# Fitting a Minibinder to the Mixed Surface of TcyC

How can one small protein satisfy a surface where oily and charged side chains lie side by side? That is the problem at this site on TcyC, an L-cystine import ATP-binding protein from Actinomycetota, where leucines, valines and aromatic rings sit among arginines, lysine and glutamates. The structures and outcomes here all come from computation, and none has been checked by experiment.

Target sequence: MTAITTTAATTTSLKDAPFTLTATGLTKTFGNRTLWDGFSFTAESGTMTAITGPSGAGKTTLLNCVGLLEGFDAGQIVYGPWSFTGGPRHHVGARERSCLREVLGFLFQNYGLVETWNVRRNLMVPLRNRRGLTSRARDSMIAQALERVGLPGTQTTMIYTLSGGEQQRVALARLILKNPSVVLADEPTSALDHANRDLVLGVLRQLADDGALVLIATHSDHVADRCTGQVGLSPADQERRHGAGQRPAATSPS

Starting binder, 63 residues in three helices: MDDEEALERFFQLAEYLYRRRGGEESDENVIRRFFDILGFSEDDKRIFRFLVRAFRRYRRRRR

Structure prediction before any mutation:
């Protein structure tokens, strides 16, 4: 019953009005190692927020937890009518599936494209069962999304023939067509040259300008400086051990 | 070319997510989560069954 109340609201997109993502007291362990112990942050719809920190600080894991792709041990994540509490999880329930379908969009580092399909077939995925769309409208939307990512006219091109930067832009086009309210991008520019990086960041900014909440996990200061704000994951979370240990002075070796 | 070779990167991502949830999910549930976040419809039963079968073969080869 309780989860069904959010289903009634799913006929209206979460991003149609401003909203806040609030993460409170997030705790996550892997075996004997604690990744976070009581980590909290907020982010606002309409903005791009960088998730920063050194390698191993849990940037990808944080995106996965917000995106319901990975569980967390304690704490709470809230955005709009959606609330998810940490703890033991044994399966993906109907509420989580509804959020994955209707709210969340994820730009994966390895794209998540079906490599043996052409561009059009991959981009039709988020459009196939949307009500009220004609076949002509779907093809027009695909053409427009491809134009926005700099790949006009590539509908019949097979994915495996595209460069990595081109495949990233197809994945961006699919994200545009899914029209999510919460966008999670994991190192979206790490393998790209300068021009392709600027294009990807520009598309993500446009999604935010259209009302989406965009989180970007990145190790690049350049990318983080292009975001509206930053959320830092620091060694201090890994440094909190029992005893009176002082935090060592951080040295940036390279 | 068989299906798991042609979908190598797709299934690498699916396998990664399987491991992140502690390996307790069935292969069907892993692919179903991919359906949800990528925008697939559950009514695409033929594509779903194809991907589950191909994913099972992909995972079998890694053992």
């Amino acid at each position: 019953m309780t989860a069904i109340t959010t289903t009634a609201a799913t006929t209206t997109s979460l991003k149609d009005a401003p909203f806040t993502l609030t993460a409170t007291g997030l705790t996550k362990t892997f075996g004997n190692r604690t990744l976070w112990d009581g980590f909290s942050f907020t982010a606002e719809s309409g903005t791009m927020t960088a998730i920063t920190g050194p390698s191993g600080a849990g940037k990808t894991t944080l995106l996965n937890c917000v995106g319901l792709l990975e569980g967390f041990d304690a704490g709470q994540i809230v955005y709009g009518p959606w609330s998810f509490t940490g703890g033991p999880r044994h399966h993906v329930g109907a509420r989580e599936r509804s959020c994955l379908r209707e709210v969340l969009g994820f730009l994966f580092q390895n794209y998540g494209l079906v490599e043996t399909w052409n561009v059009r077939r991959n981009l039709m995925v988020p459009l196939r069962n949307r009500r009220g769309l004609t076949s002509r409208a779907r093809d027009s939307m695909i053409a427009q999304a491809l134009e926005r990512v700099g790949l006009p006219g590539t509908q019949t091109t097979m994915i495996y023939t595209l460069s990595g930067g081109e495949q990233q832009r197809v994945a961006l086009a699919r994200l545009i067509l899914k029209n999510p309210s919460v966008v999670l991008a994991d190192e979206p520019t790490s393998a790209l040259d300068h021009a392709n990086r600027d294009l990807v960041l520009g598309v993500l900014r446009q999604l935010a300008d259209d009302g989406a909440l965009v989180l970007i996990a990145t190790h690049s200061d350049h990318v983080a400086d292009r975001c509206t704000g930053q959320v830092g994951l620091s060694p201090a979370d890994q440094e909190r051990r029992h005893g009176a240990g002082q935090r060592p002075a951080a040295t940036s070796p390279s | 070319m068989d299906d798991e070779e042609a979908l190598e990167r797709f299934f690498q991502l699916a396998e990664y997510l399987y491991r992140r949830r502690g390996g307790e999910e069935s292969d069907e549930n892993v692919i179903r989560r991919f359906f949800d976040i990528l925008g697939f419809s559950e009514d695409d039963k033929r594509i779903f069954r194809f991907l589950v079968r191909a994913f099972r073969r992909y995972r079998r080869r890694r053992r």

Every mutation is made in the binder, and each mutant is compared with the running best, initially the starting design.

## Helix 2 and its surroundings

Which is predicted to bind more strongly, the running best or a mutant with Arg33Met and Leu38Glu? The running best is. Met33 keeps the arginine's contacts with target Val92 and Leu100 and adds Arg97. Glu38 forms a salt bridge with target Arg174 but gives up the leucine's packing against Phe108. Binder Leu7 and Ile47 also lose contacts. The lost nonpolar packing may matter, though this pair cannot assign blame.

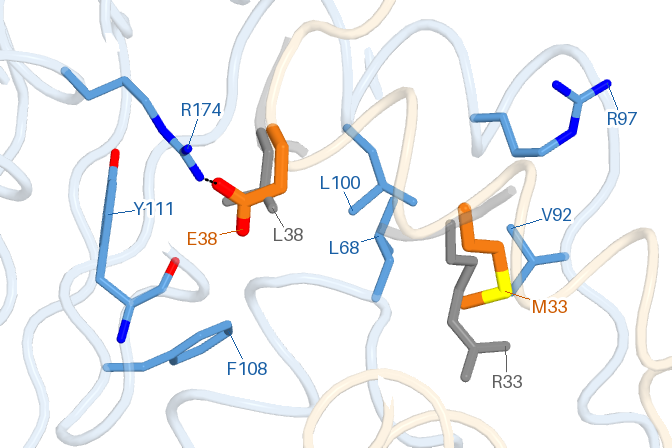
Arg33Met and Leu38Glu near target Val92, Leu100, Phe108 and Arg174, with old side chains gray, new ones orange and target residues blue. Throughout, dashed lines are the polar contacts of just the one model drawn; the text goes by what most predictions agree on, which may be fewer bonds.

With Arg20Tyr and Ile37Tyr, would the modelled binder hold on more firmly? No, less firmly, and it cannot be placed reliably on the target. Arg20 normally makes a salt bridge with target Glu70 and a hydrogen bond with Thr61, while Ile37 nestles among target Leu69, Leu100, Leu104, Phe106 and Phe108. Tyrosine lacks the former's charge and may be too large for the latter's pocket.

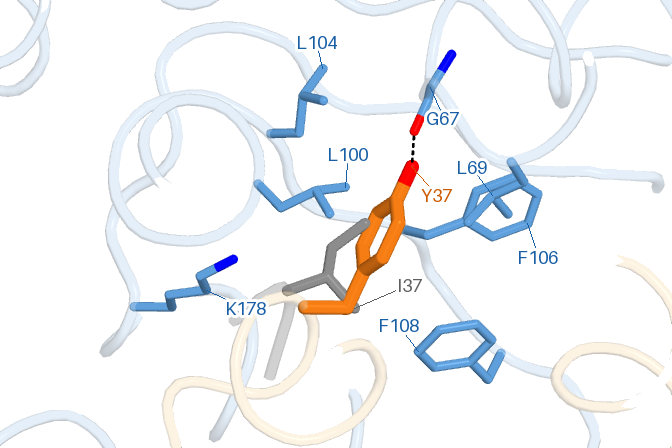
Ile37Tyr among target Leu69, Leu100, Phe106 and Phe108.

Is the mutant with Leu13Asn and Gly39Leu expected to bind worse? Yes, worse. Leu13 rests against target Phe108 and Asn110, which the polar Asn13 only grazes. Leu39 reaches target Arg101, Pro126 and Lys178, where glycine made little contact, but binder Tyr16 loses its hydrogen bond to target Asn64. Either lost packing or added bulk could be responsible.

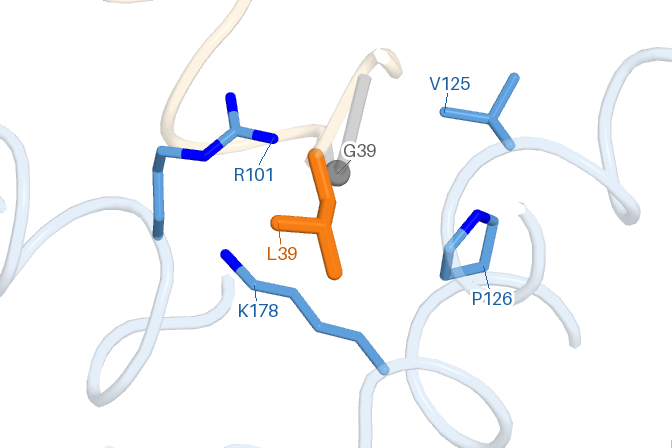
Gly39Leu beside target Arg101, Pro126 and Lys178.

What is the computed verdict on Leu17Gln with Ile37Asn? It is unfavourable, with weaker predicted binding and no trustworthy bound arrangement. Both original residues lean on target Leu69, and both replacements are amides, which are costly to bury without hydrogen-bond partners. The nonpolar patch probably suits them poorly, although their effects cannot be separated.

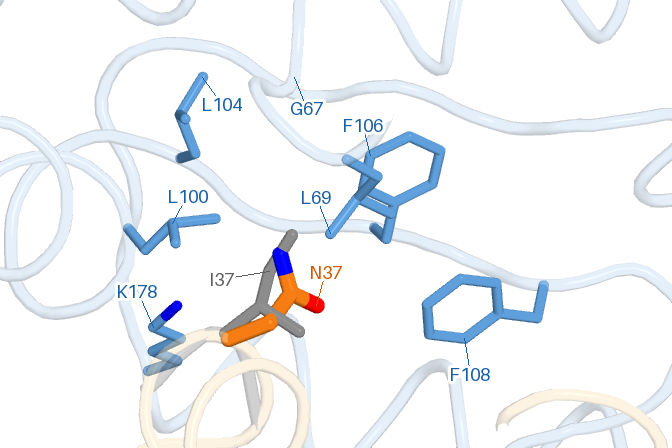
Ile37Asn among target Leu69, Leu100, Phe106 and Phe108.

Would a mutant with Glu24Gln and Asp36Glu be preferred over the running best? No, neither is predicted to bind better. Position 24 only brushes the target in either form. The longer Glu36 keeps the salt bridge to target Arg97 and adds another to Arg101, while the backbone of binder Ile37 loses its hydrogen bond to target Lys178. Gain and loss may cancel.

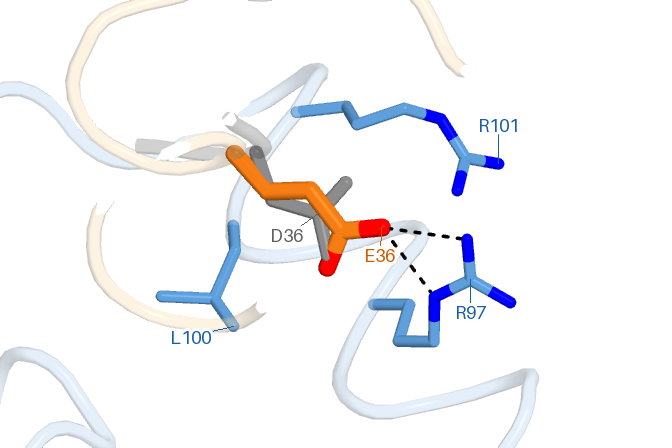
Asp36Glu beside target Arg97, Leu100 and Arg101.

## The loops and helix 1

In which direction does Phe40Tyr push predicted binding? It pushes it downward. Phe40, in the loop after helix 2, lies against target Trp117 and Val125, whereas tyrosine keeps only Val125. Since the sole difference is a hydroxyl, this spot seems to have little room or little tolerance for a polar tip.

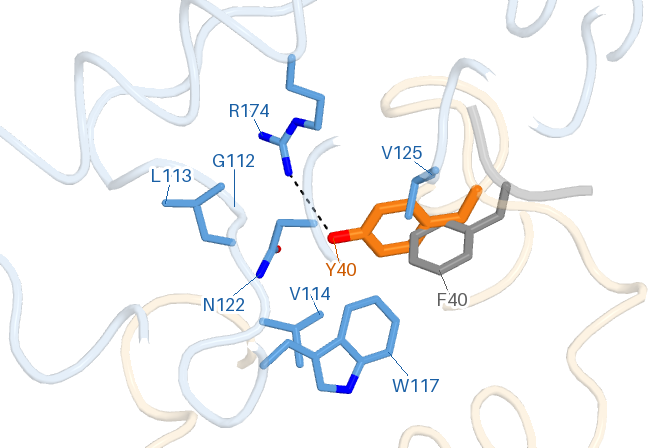
Phe40Tyr near target Trp117 and Val125.

Rank Ala6Tyr with Phe40Met against the running best: which is stronger in the model? Neither; they look equivalent. Tyr6 touches target Thr116 just as alanine does. Flexible, nonpolar Met40 preserves contact with both Trp117 and Val125 of the target, suggesting that position 40 can manage without an aromatic ring.

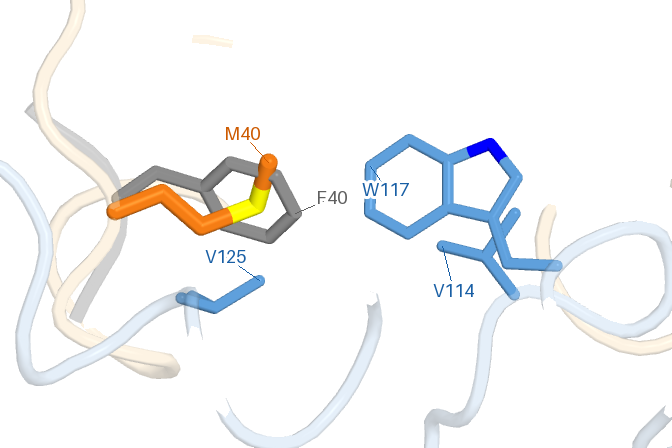
Phe40Met near target Val114, Trp117 and Val125.

Would Leu7His give the binder a firmer predicted grip? No, it holds about as firmly as before. Leu7, in the loop before helix 1, touches target Val114. Histidine instead lies against Thr116 and hydrogen-bonds to it, apparently an even trade.

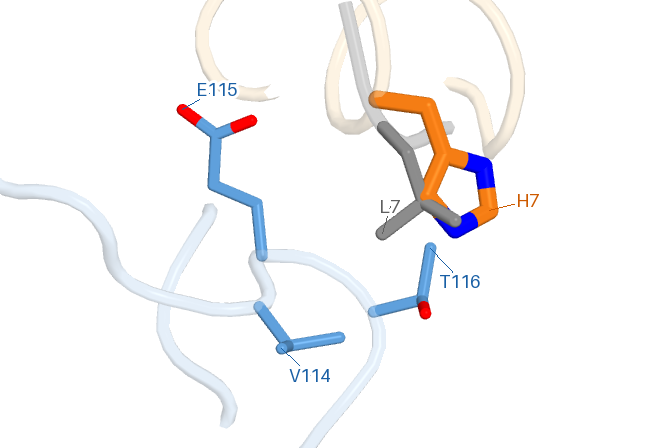
Leu7His beside target Val114, Glu115 and Thr116.

Is the mutant carrying Ala6Val and Arg20Phe predicted to bind worse? Yes, it is. Val6 keeps target Thr116 and adds contact with Glu115. Phe20 still touches target Glu70 but loses the salt bridge, the hydrogen bond to Thr61 and the packing against Phe30. Arginine's loss is the likelier cause, since a neutral ring cannot supply those polar interactions.

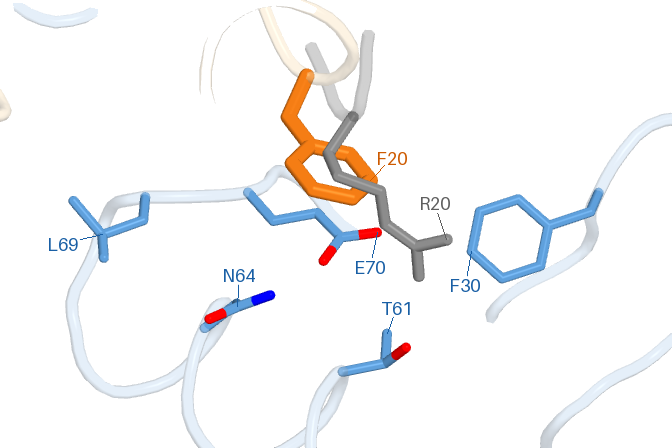
Arg20Phe near target Phe30, Thr61 and Glu70.

What is the verdict on Tyr16Ile with Glu42Thr? It is unfavourable, as modelled binding weakens. Tyr16 hydrogen-bonds to target Asn64, whereas isoleucine finds no lasting partner. Glu42 forms a salt bridge with target Arg97, which the short, uncharged threonine scarcely reaches. Either loss could explain the result.

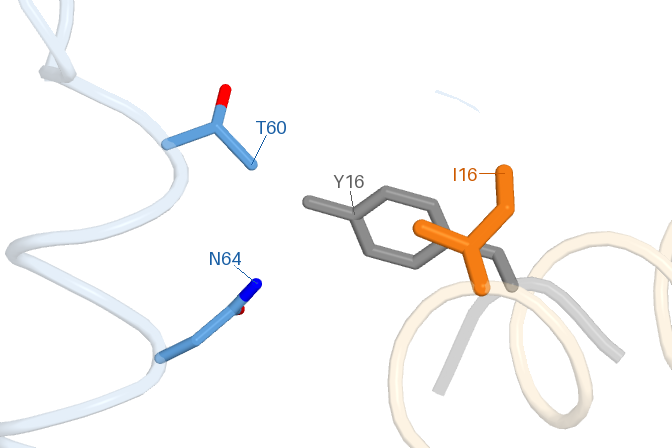
Tyr16Ile near target Thr60 and Asn64.

Would Gly39Trp with Phe40Met be preferred for engaging the target? No, the running best is predicted to bind better. Trp39 gains contact with target Arg101 and Pro126, but Met40 now misses Trp117, and binder Leu38 leaves target Phe108. Because Met40 was tolerated alongside Tyr6, the bulky tryptophan may be displacing its neighbours.

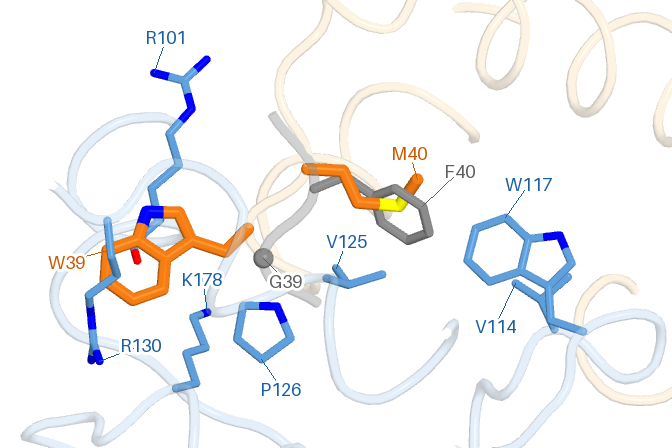
Gly39Trp and Phe40Met near target Arg101, Trp117, Val125 and Pro126.

Which way do Leu7Asn and Glu24Lys together move predicted binding? They move it upward, and both are carried into the new running best. Asn7 gives up target Val114 but hydrogen-bonds to Thr116 and to the backbone of Glu115 and Thr116. Those backbone bonds, which His7 lacked, plausibly help. Lys24 loses the glutamate's faint contact with target His90, yet its charge could contribute, so neither mutation earns sole credit.

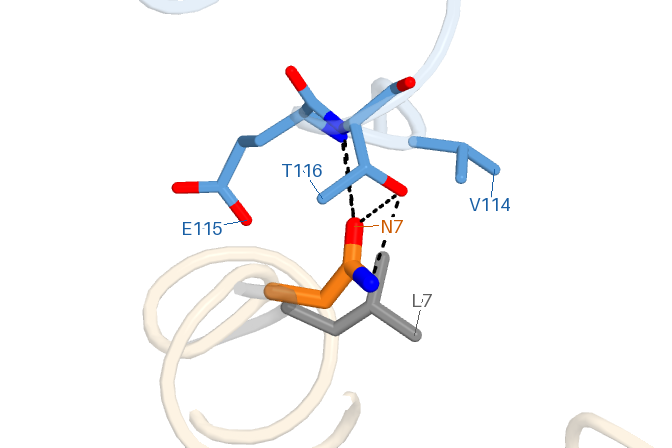
Leu7Asn beside target Val114, Glu115 and Thr116.

## Helices 2 and 3

Rank Arg32Glu with Phe50Trp against the running best: which has the stronger computed binding? Neither does; they look alike. Arg32 sits close to the like-charged target Arg97, and glutamate turns that pairing into a salt bridge. Trp50, in helix 3, reaches target Val114, where phenylalanine has no stable contact. The contacts do not explain why these gains bring no benefit.

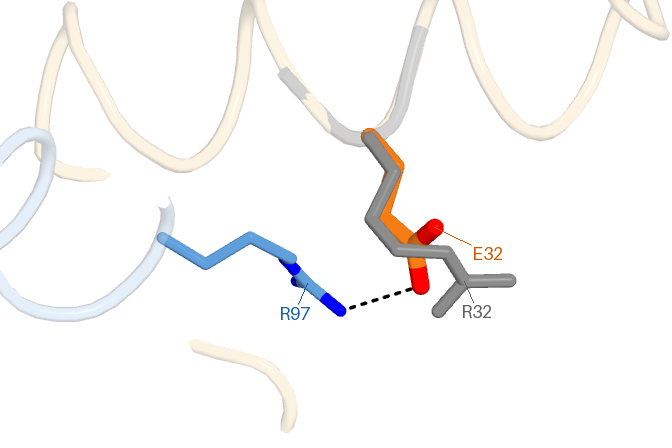
Arg32Glu beside target Arg97.

With Arg32Glu alone, would the binder be expected to hold on more firmly? No, about as firmly as before. The salt bridge to target Arg97 forms again, binder Arg33 gains a hydrogen bond to the backbone of target Leu68, and the backbone of binder Arg9 loses one to target Asn110. Water may screen the charges at position 32 enough that their sign matters little.

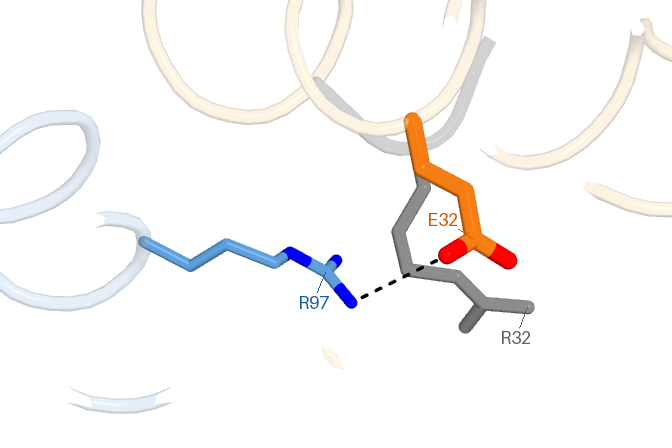
Arg32Glu as a single mutation, with target Arg97.

Is the Leu38Glu mutant going to bind worse in the model? Yes, worse. Glutamate stays against target Arg174 and forms a salt bridge with it, but again abandons Phe108. Tested alone, this mutation suggests that the charge pair cannot repay the lost nonpolar packing and the cost of stripping water from a carboxylate.

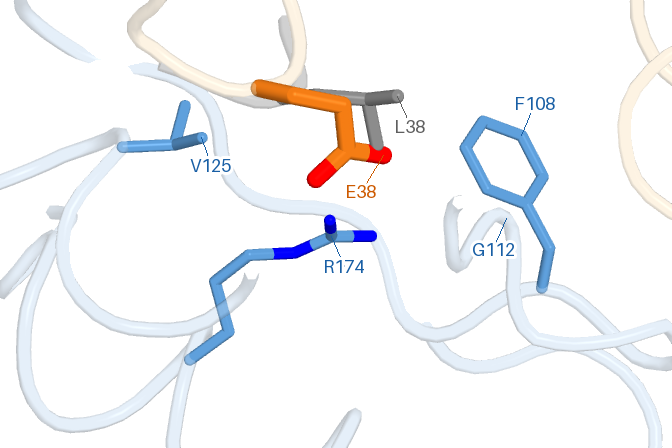
Leu38Glu near target Phe108 and Arg174.

What is the verdict on Arg59Met? It is favourable: predicted binding improves, and Met59 joins the running best. Neither side chain makes a lasting contact with the target from this position in helix 3, so contacts offer no explanation. Removing a positive charge from an arginine-rich binder might help against an arginine-rich site, but that is conjecture.

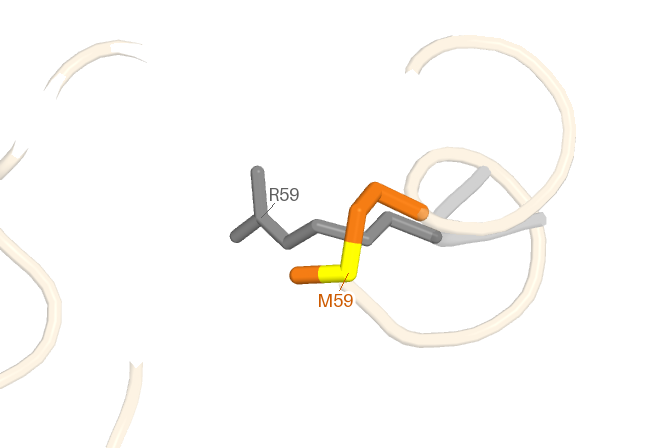
Arg59Met, with no target residue close enough to be drawn.

Would Ile47Thr with Phe50Trp be preferred over the running best? Yes, it is predicted to bind better, and both mutations are kept. The smaller Thr47 maintains contact with target Trp117, while Trp50 now lies against both Val114 and Trp117. Paired with Glu32, Trp50 reached only Val114 and brought no gain. Threonine may make room for the large ring, though neither mutation is tested alone.

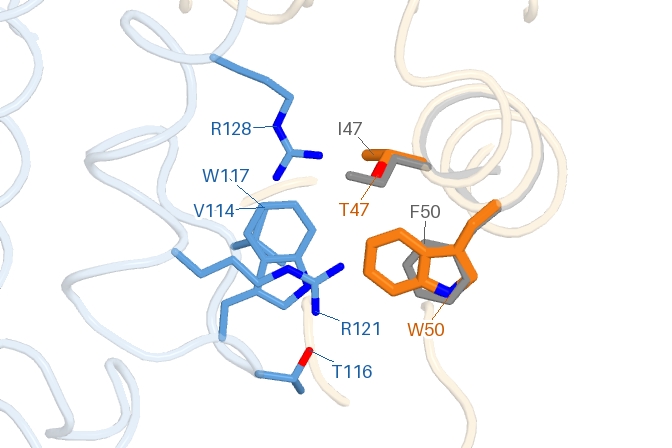
Ile47Thr and Phe50Trp near target Val114 and Trp117.

## The whole interface

The best design overall carries Leu7Asn, Glu24Lys, Ile47Thr, Phe50Trp and Arg59Met. It is predicted to bind far better than the starting design, with a confidently modelled interface.

Final sequence: MDDEEANERFFQLAEYLYRRRGGKESDENVIRRFFDILGFSEDDKRTFRWLVRAFRRYMRRRR

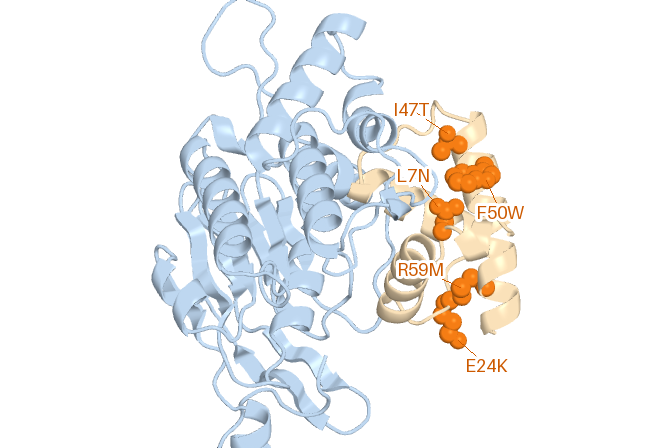
The final complex, with the target pale blue, the binder pale orange and side chains that differ from the start shown as orange spheres.

What, then, does this target want? The predictions favour a nonpolar centre, with binder Leu13, Leu17, Ile37 and Leu38 covering the patch around target Leu69, Leu100, Phe106 and Phe108. Beside it, target Trp117 and Val125 suit phenylalanine at binder position 40, or possibly methionine, and target Val114 and Trp117 suit Trp50 paired with the small Thr47.

Around that centre, the models favour matched polar groups: binder Asn7 for the backbone of target Glu115 and Thr116, Tyr16 for target Asn64, Arg20 for target Thr61 and Glu70, and acids at binder positions 36 and 42 for target Arg97. They also prefer methionine to arginine at position 59, away from the interface.

The clearest things to avoid, from single mutations, are glutamate at binder position 38 and tyrosine at 40. Paired mutations also argue against amides at 13, 17 or 37, tyrosine at 37, aromatic rings at 20 and bulk at 39. In these predictions an added salt bridge never improves binding by itself, and is a poor trade when it costs nonpolar packing.